The binder covered a largely helical surface on a DUF2795 domain-containing protein from Cupriavidus, where prolines and an isoleucine offered nonpolar footholds among polar and acidic side chains. It was a 121-residue nanobody, numbered here sequentially rather than by an antibody scheme. All structures and binding effects were predictions from modelled interfaces, and none was measured.

Target sequence: MTTRTKQDHGTRSQAGEQGGKSGGGEDTGMPNPIELQRALKGVDYPASRDQLLDKAREAGADASITEALEGIPDREYEDPAQVSEAVAHKR

Starting nanobody: QVQLQESGGGLVQAGGSLRLSCAASGRTFGIYVMGWFRQAPGKEREFVAAILTRSGNTNYADSVKGRFTISRDNAKNTVYLQMNSLKPEDTAVYYCAALQVGPGYDVDVYWGQGTQVTVSS

Here is the predicted structure of the unmutated complex.
Amino acid sequence: MTTRTKQDHGTRSQAGEQGGKSGGGEDTGMPNPIELQRALKGVDYPASRDQLLDKAREAGADASITEALEGIPDREYEDPAQVSEAVAHKR
Amino acid sequence: QVQLQESGGGLVQAGGSLRLSCAASGRTFGIYVMGWFRQAPGKEREFVAAILTRSGNTNYADSVKGRFTISRDNAKNTVYLQMNSLKPEDTAVYYCAALQVGPGYDVDVYWGQGTQVTVSS
Repeated sequence: MTTRTKQDHGTRSQAGEQGGKSGGGEDTGMPNPIELQRALKGVDYPASRDQLLDKAREAGADASITEALEGIPDREYEDPAQVSEAVAHKR
Repeated sequence: QVQLQESGGGLVQAGGSLRLSCAASGRTFGIYVMGWFRQAPGKEREFVAAILTRSGNTNYADSVKGRFTISRDNAKNTVYLQMNSLKPEDTAVYYCAALQVGPGYDVDVYWGQGTQVTVSS
């Protein structure tokens, strides 16, 4: 007797867009969000991309974290949630 | 405080499917990431999947891409992990996690108690 399997090829949830981002669900290579938040602990917000990078480098963050931060738009970020959104949306 | 309650774990044969749920309750304002981690015996806890609660953007560990799907219920602070094409190496305790930003932009991390997933060959 073969086991029954319901095949479901690579699907992702669709959610409503906020803040003008594309409704992506694409895997963007976002790093472990706990490691990202740990690397940015103590940042004084609002913070620029360069300030975020400096903090992550001071914390000894893995290359995955610093590469993700290098890819976000060069602008001011108001809080950690904005940073995570930017990291998740990078190309 | 935030409480996370996982459910949906169990025993399943290789090739099978399971759906995990995680409901967040308590002071949930400011939760901006929910996700899943897992820990097999003798191994470190590893990232599985995350969803950003504002945009719905998702991310997955390479080992689960194409097989697992994270989603969330917009009306609730609940996330789901649909696990398809399960393999014995997916056997682990699965933990729900939530990241919450509060006043002063501190981030708190909350963990559930875990739910066991066992994939038999």

Each variant was built on and compared with the parent, meaning the best design up to that point. Substitutions always refer to the nanobody.

The first was Y32L in CDR1, where tyrosine rested against target P80, A81 and S84. It brought a predicted decline in binding. In a shifted pose, leucine touched target Q37 and A81 but missed P80 and S84, suggesting that a branched chain covered this patch less well than a flat ring.

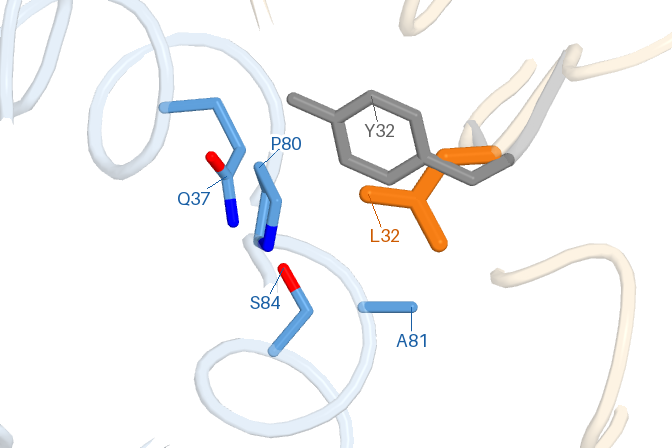
Y32L near target Q37, P80, A81 and S84, with the old side chain gray, the new one orange and target residues blue. These views use one predicted model apiece and draw its polar contacts as dashes; a bond that most other predictions lack is treated as absent in the text.

T58S altered a CDR2 threonine that had no steady contact with the target. The computed binding call was essentially no change. Serine found no lasting partner either, so the missing methyl probably had little to do there. The parent stayed.

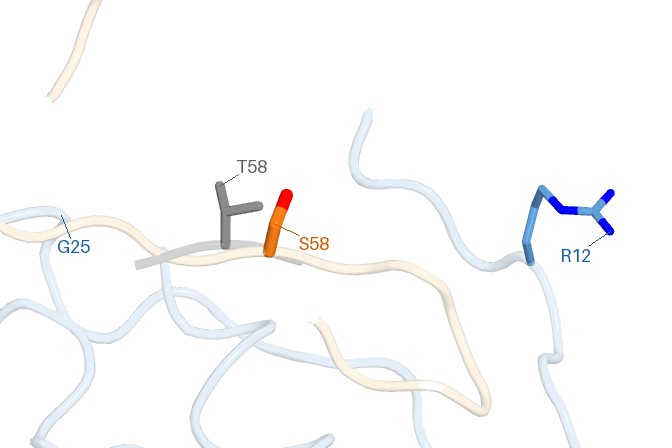
T58S with target R12 and G25.

Y32F removed just the hydroxyl from the tyrosine lying on target P80, A81 and S84. Relative to the parent, it made the predicted interaction stronger. Phenylalanine kept those contacts and added target Q37 as the pose adjusted. Burying a hydroxyl without a good partner costs energy, so the plain ring may have settled more easily. This variant became the parent.

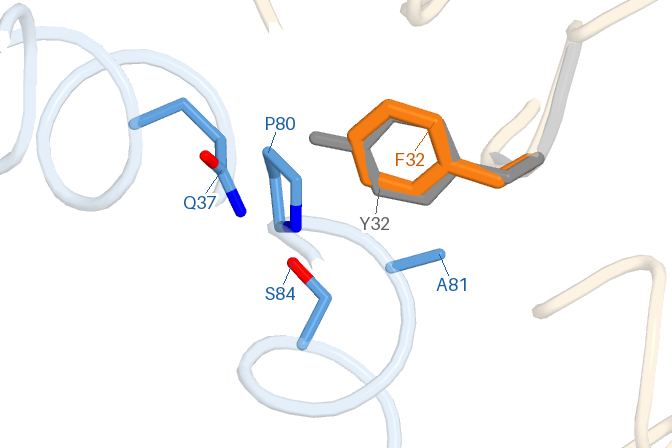
Y32F beside target Q37, P80, A81 and S84.

F32V put a small, branched side chain in place of the ring spanning target Q37, P80, A81 and S84. It left the nanobody a much weaker binder in the model. Valine held only A81 and was presumably too short to bridge the patch.

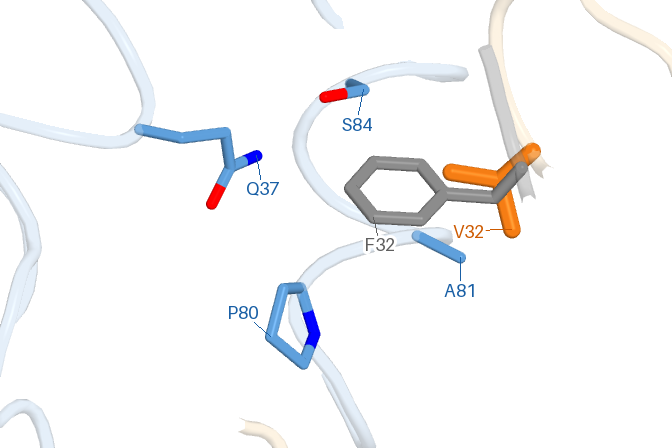
F32V among target Q37, P80, A81 and S84.

L52V and L99R came together, replacing a CDR2 leucine against target S84, E85 and A88 and a CDR3 leucine against target P33, I34 and Q37. The pair hurt predicted binding badly, and no reliable docking emerged. Shortening one leucine could have cost packing, as could putting a charge on the other's mostly nonpolar seat, but the effects could not be separated.

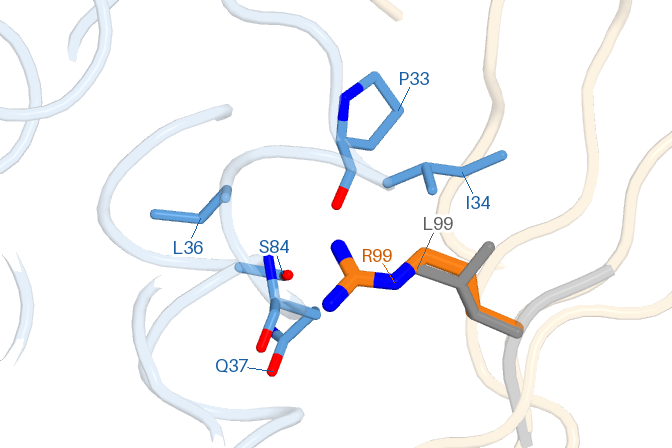
L99R overlaid on the parent's pose, near target P33, I34, L36, Q37 and S84.

F32G stripped away the side chain that lay across target Q37, P80, A81 and S84. The result was a steep decline in predicted binding. The model could not place the nanobody with confidence, consistent with the ring being an anchor, although glycine may also have loosened CDR1.

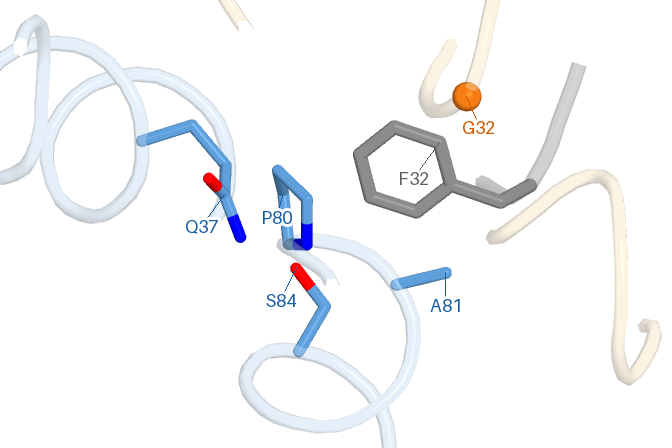
F32G with target Q37, P80, A81 and S84.

L99R was next paired with Y105N, both in CDR3. The leucine had contacted target P33, I34 and Q37, and the tyrosine target Y45, D79 and P80. The computed call was a large loss, again without a dependable pose. Arginine was now common to two such results, which made it a suspect without isolating it.

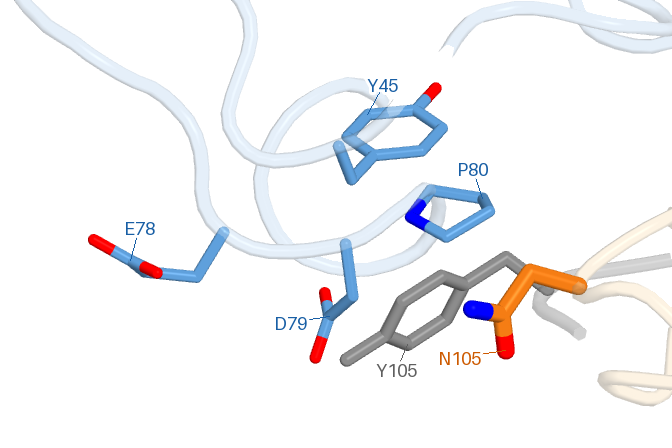
Y105N overlaid on the parent's pose, near target Y45, E78, D79 and P80.

Y105I and V107L changed that same tyrosine, on target Y45, D79 and P80, and a nearby CDR3 valine on target Q37 and P80. Together they made the modelled interaction weaker. Isoleucine kept Y45 and D79, while leucine only grazed Q37. Neither reached P80, and a salt bridge from nanobody R54 to target D79 disappeared, so several losses may have contributed.

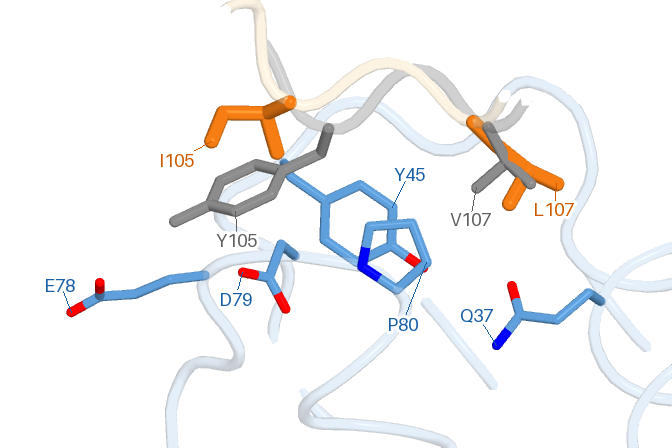
Y105I and V107L with target Q37, Y45, E78, D79 and P80.

S55T and L99V replaced a CDR2 serine hydrogen-bonded to target E85, through both backbone and side chain, and the leucine on target P33, I34 and Q37. They left a far weaker predicted binder. Threonine touched E85 without those hydrogen bonds, and valine only brushed Q37. Either loss could have mattered, and a new salt bridge from nanobody R54 to E85 evidently did not compensate.

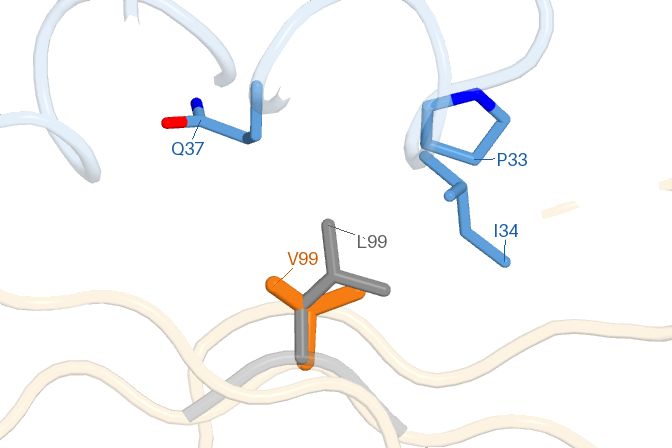
L99V beside target P33, I34 and Q37.

Y105S traded the ring on target Y45, D79 and P80 for a small polar group. The change was about neutral for predicted binding, so the parent stayed. Serine still met Y45 and P80 in a shifted pose, suggesting that this position did not need an aromatic ring.

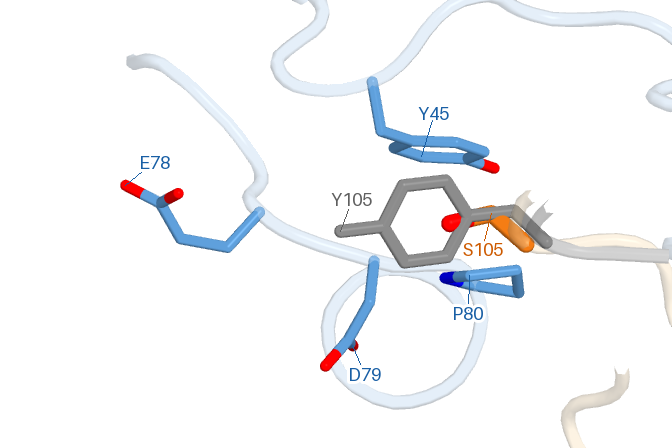
Y105S near target Y45, E78, D79 and P80.

F32W with Y105G enlarged the ring on target Q37, P80, A81 and S84 while removing the one on target Y45, D79 and P80. Predicted binding fell sharply, and the nanobody docked differently. Tryptophan contacted Q37, P80 and A81 and hydrogen-bonded to S84, while glycine hardly met D79 and P80. This variant alone could not apportion the loss.

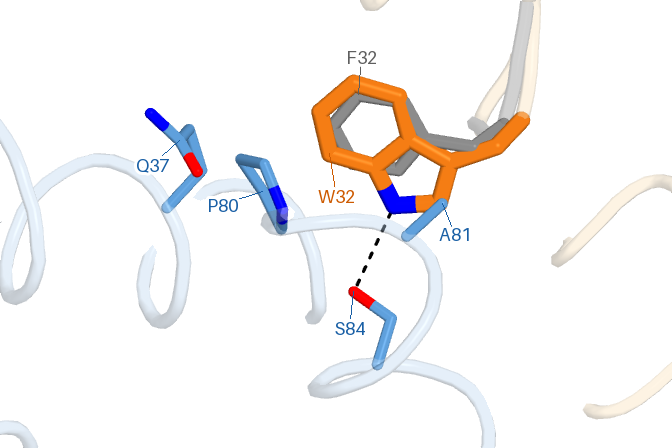
F32W with target Q37, P80, A81 and S84.

V107F introduced a ring where valine sat against target Q37 and P80. The modelled call was a loss. Phenylalanine kept Q37 and reached target K41, with a backbone hydrogen bond there, but both it and nanobody Y105 lost P80. The extra bulk seemed to have moved CDR3 off the proline.

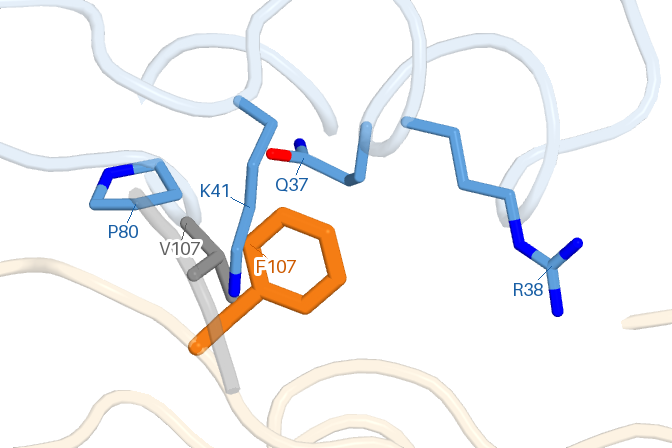
V107F among target Q37, R38, K41 and P80.

N57G removed a CDR2 asparagine that only skimmed target E85 and H89. It made the predicted interaction neither stronger nor weaker, and was not kept. The pose differed, with glycine just brushing target T28 and M30, so the asparagine had probably contributed little.

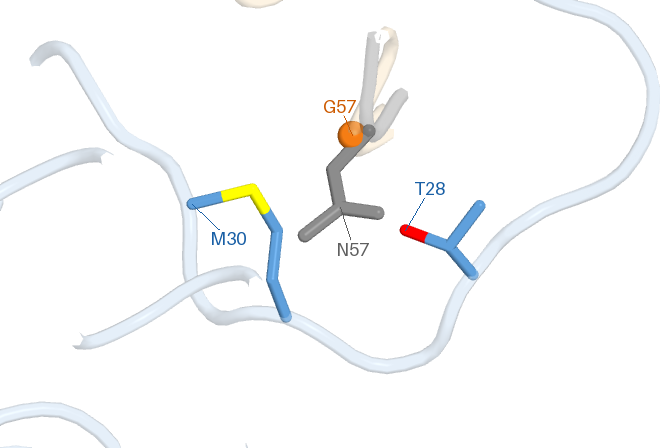
N57G near target T28 and M30.

F32W was then tried alone, replacing the phenylalanine on target Q37, P80, A81 and S84. It left a much weaker binder by prediction, so tryptophan could produce a large loss without Y105G. It again kept Q37, P80 and A81 and hydrogen-bonded to S84, but framework residue F37 of the nanobody came away from target N32 and P33. The larger ring may have displaced packing elsewhere.

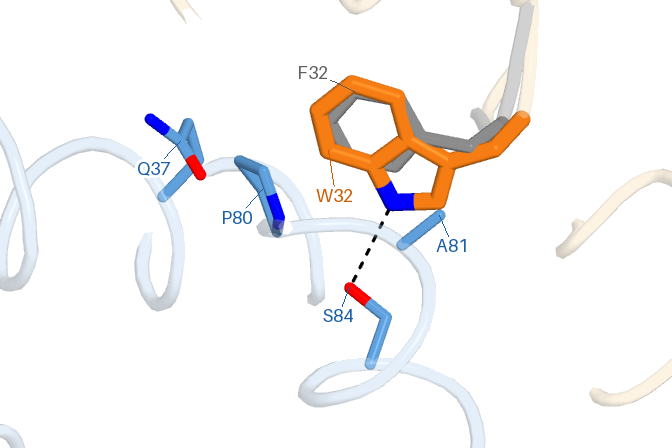
F32W on its own, beside target Q37, P80, A81 and S84.

L99F swapped the leucine on target P33, I34 and Q37 for an aromatic residue. The change hurt computed binding. Phenylalanine touched the same residues, so its own contacts did not explain the result. The pose did shift, separating nanobody F37 from target N32 and nanobody R54 from target A81, which hinted at a poorer fit.

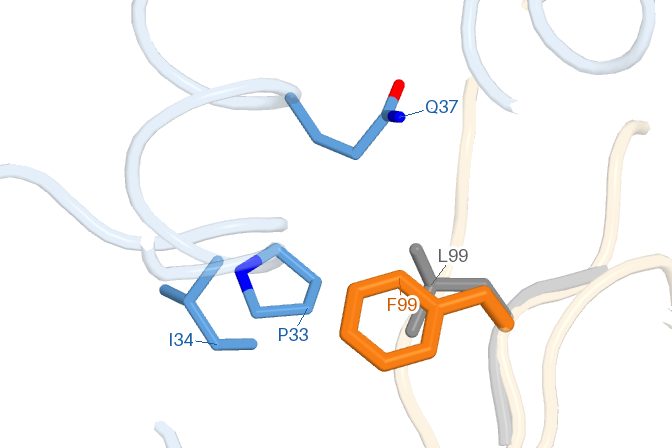
L99F against target P33, I34 and Q37.

R54K changed a CDR2 arginine that formed a salt bridge with target D79 and leaned on target A81. There was no appreciable shift in predicted binding, and the parent stayed. Lysine made only glancing contact with target E85, so the bridge was apparently dispensable, as solvent-exposed ion pairs often are.

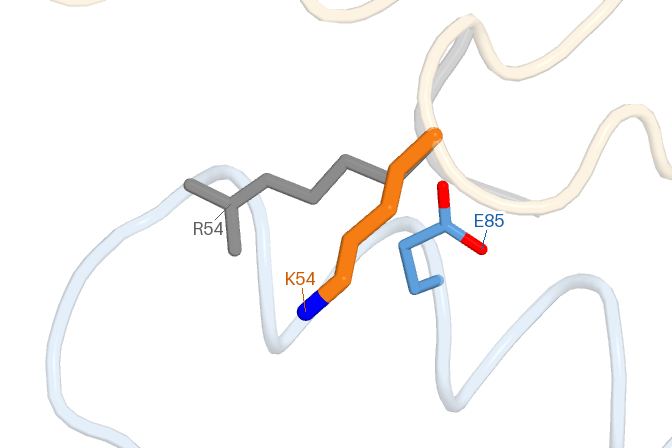
R54K with target E85.

F32Y and V33P restored the hydroxyl to the ring on target Q37, P80, A81 and S84 and replaced the adjacent valine, which barely reached S84. The computed call was a large loss, with no trustworthy pose. This sequence differed from the starting nanobody only by the proline, which pointed to that substitution, perhaps because it distorted the backbone at the end of CDR1.

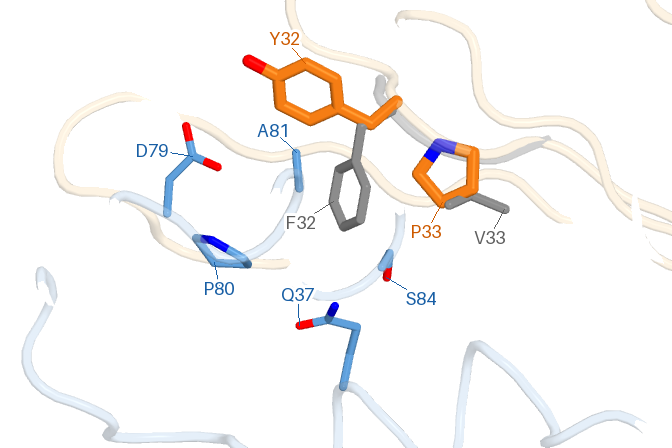
F32Y and V33P overlaid on the parent's pose, near target Q37, D79, P80, A81 and S84.

N57A and Y105K replaced the asparagine skimming target E85 and H89 and the tyrosine on target Y45, D79 and P80. Relative to the parent, they made the predicted interaction stronger. In a different pose, alanine nestled against target M30, while lysine lay on target Y45 and hydrogen-bonded to the backbone of target E78. A methyl suits methionine, and lysine offers both a greasy stem and a donor tip, but neither substitution was tested alone. Both were carried forward in the new parent.

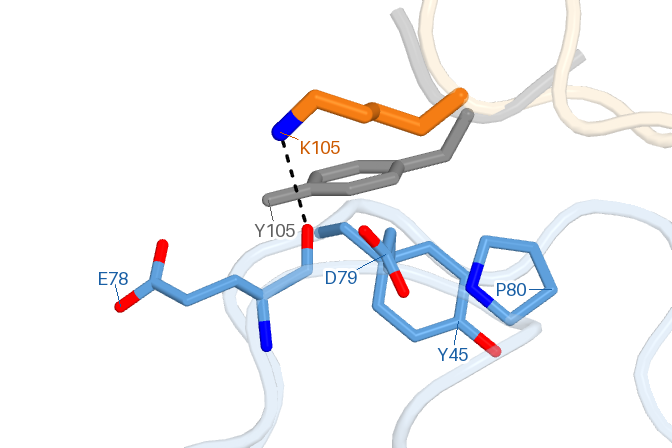
Y105K beside target Y45, E78, D79 and P80.

V107L lengthened the valine that, in this parent, rested on target P80. It left the nanobody a far weaker predicted binder. Leucine lost P80 and only grazed target Q37, as it had alongside Y105I. Like phenylalanine, it seemed to fit beside the proline less well than compact valine.

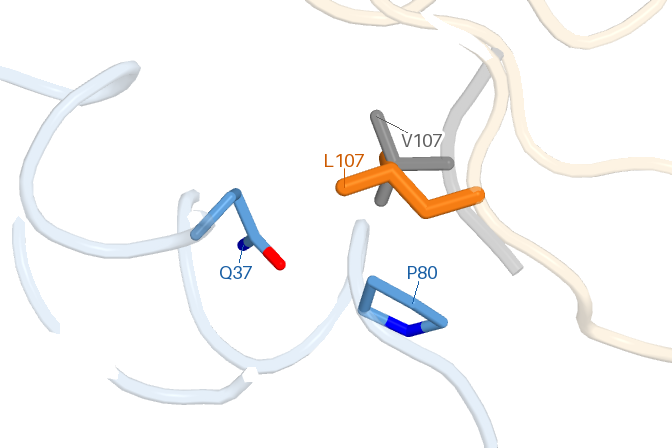
V107L near target Q37 and P80.

The best design overall carried Y32F, N57A and Y105K. It was predicted to bind far better than the start, with a confidently modelled interface.

Final nanobody: QVQLQESGGGLVQAGGSLRLSCAASGRTFGIFVMGWFRQAPGKEREFVAAILTRSGATNYADSVKGRFTISRDNAKNTVYLQMNSLKPEDTAVYYCAALQVGPGKDVDVYWGQGTQVTVSS

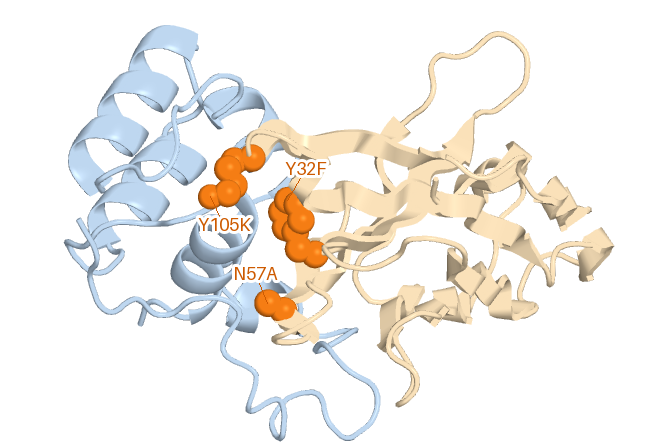
The final complex, with the target pale blue, the nanobody pale orange and side chains differing from the start as orange spheres.

The predictions favored closely sized nonpolar side chains at the heart of this interface. Nanobody position 32 did best with phenylalanine across target Q37, P80, A81 and S84, position 99 with leucine on target I34 and Q37, and position 107 with valine on target P80. Nanobody V33, F37, F47 and L52 added packing around target P33 and I34, and S55 hydrogen-bonded to target E85, though support for these came mainly from the modelled contacts.

The edges appeared more forgiving, with substitutions tolerated at nanobody positions 54, 57, 58 and 105. There the predictions favored alanine at 57 against target M30 together with lysine at 105 reaching target Y45 and E78. They argued against aliphatic residues, glycine or tryptophan at 32, proline at 33, larger side chains at 107 and phenylalanine at 99, and more tentatively against arginine or valine at 99.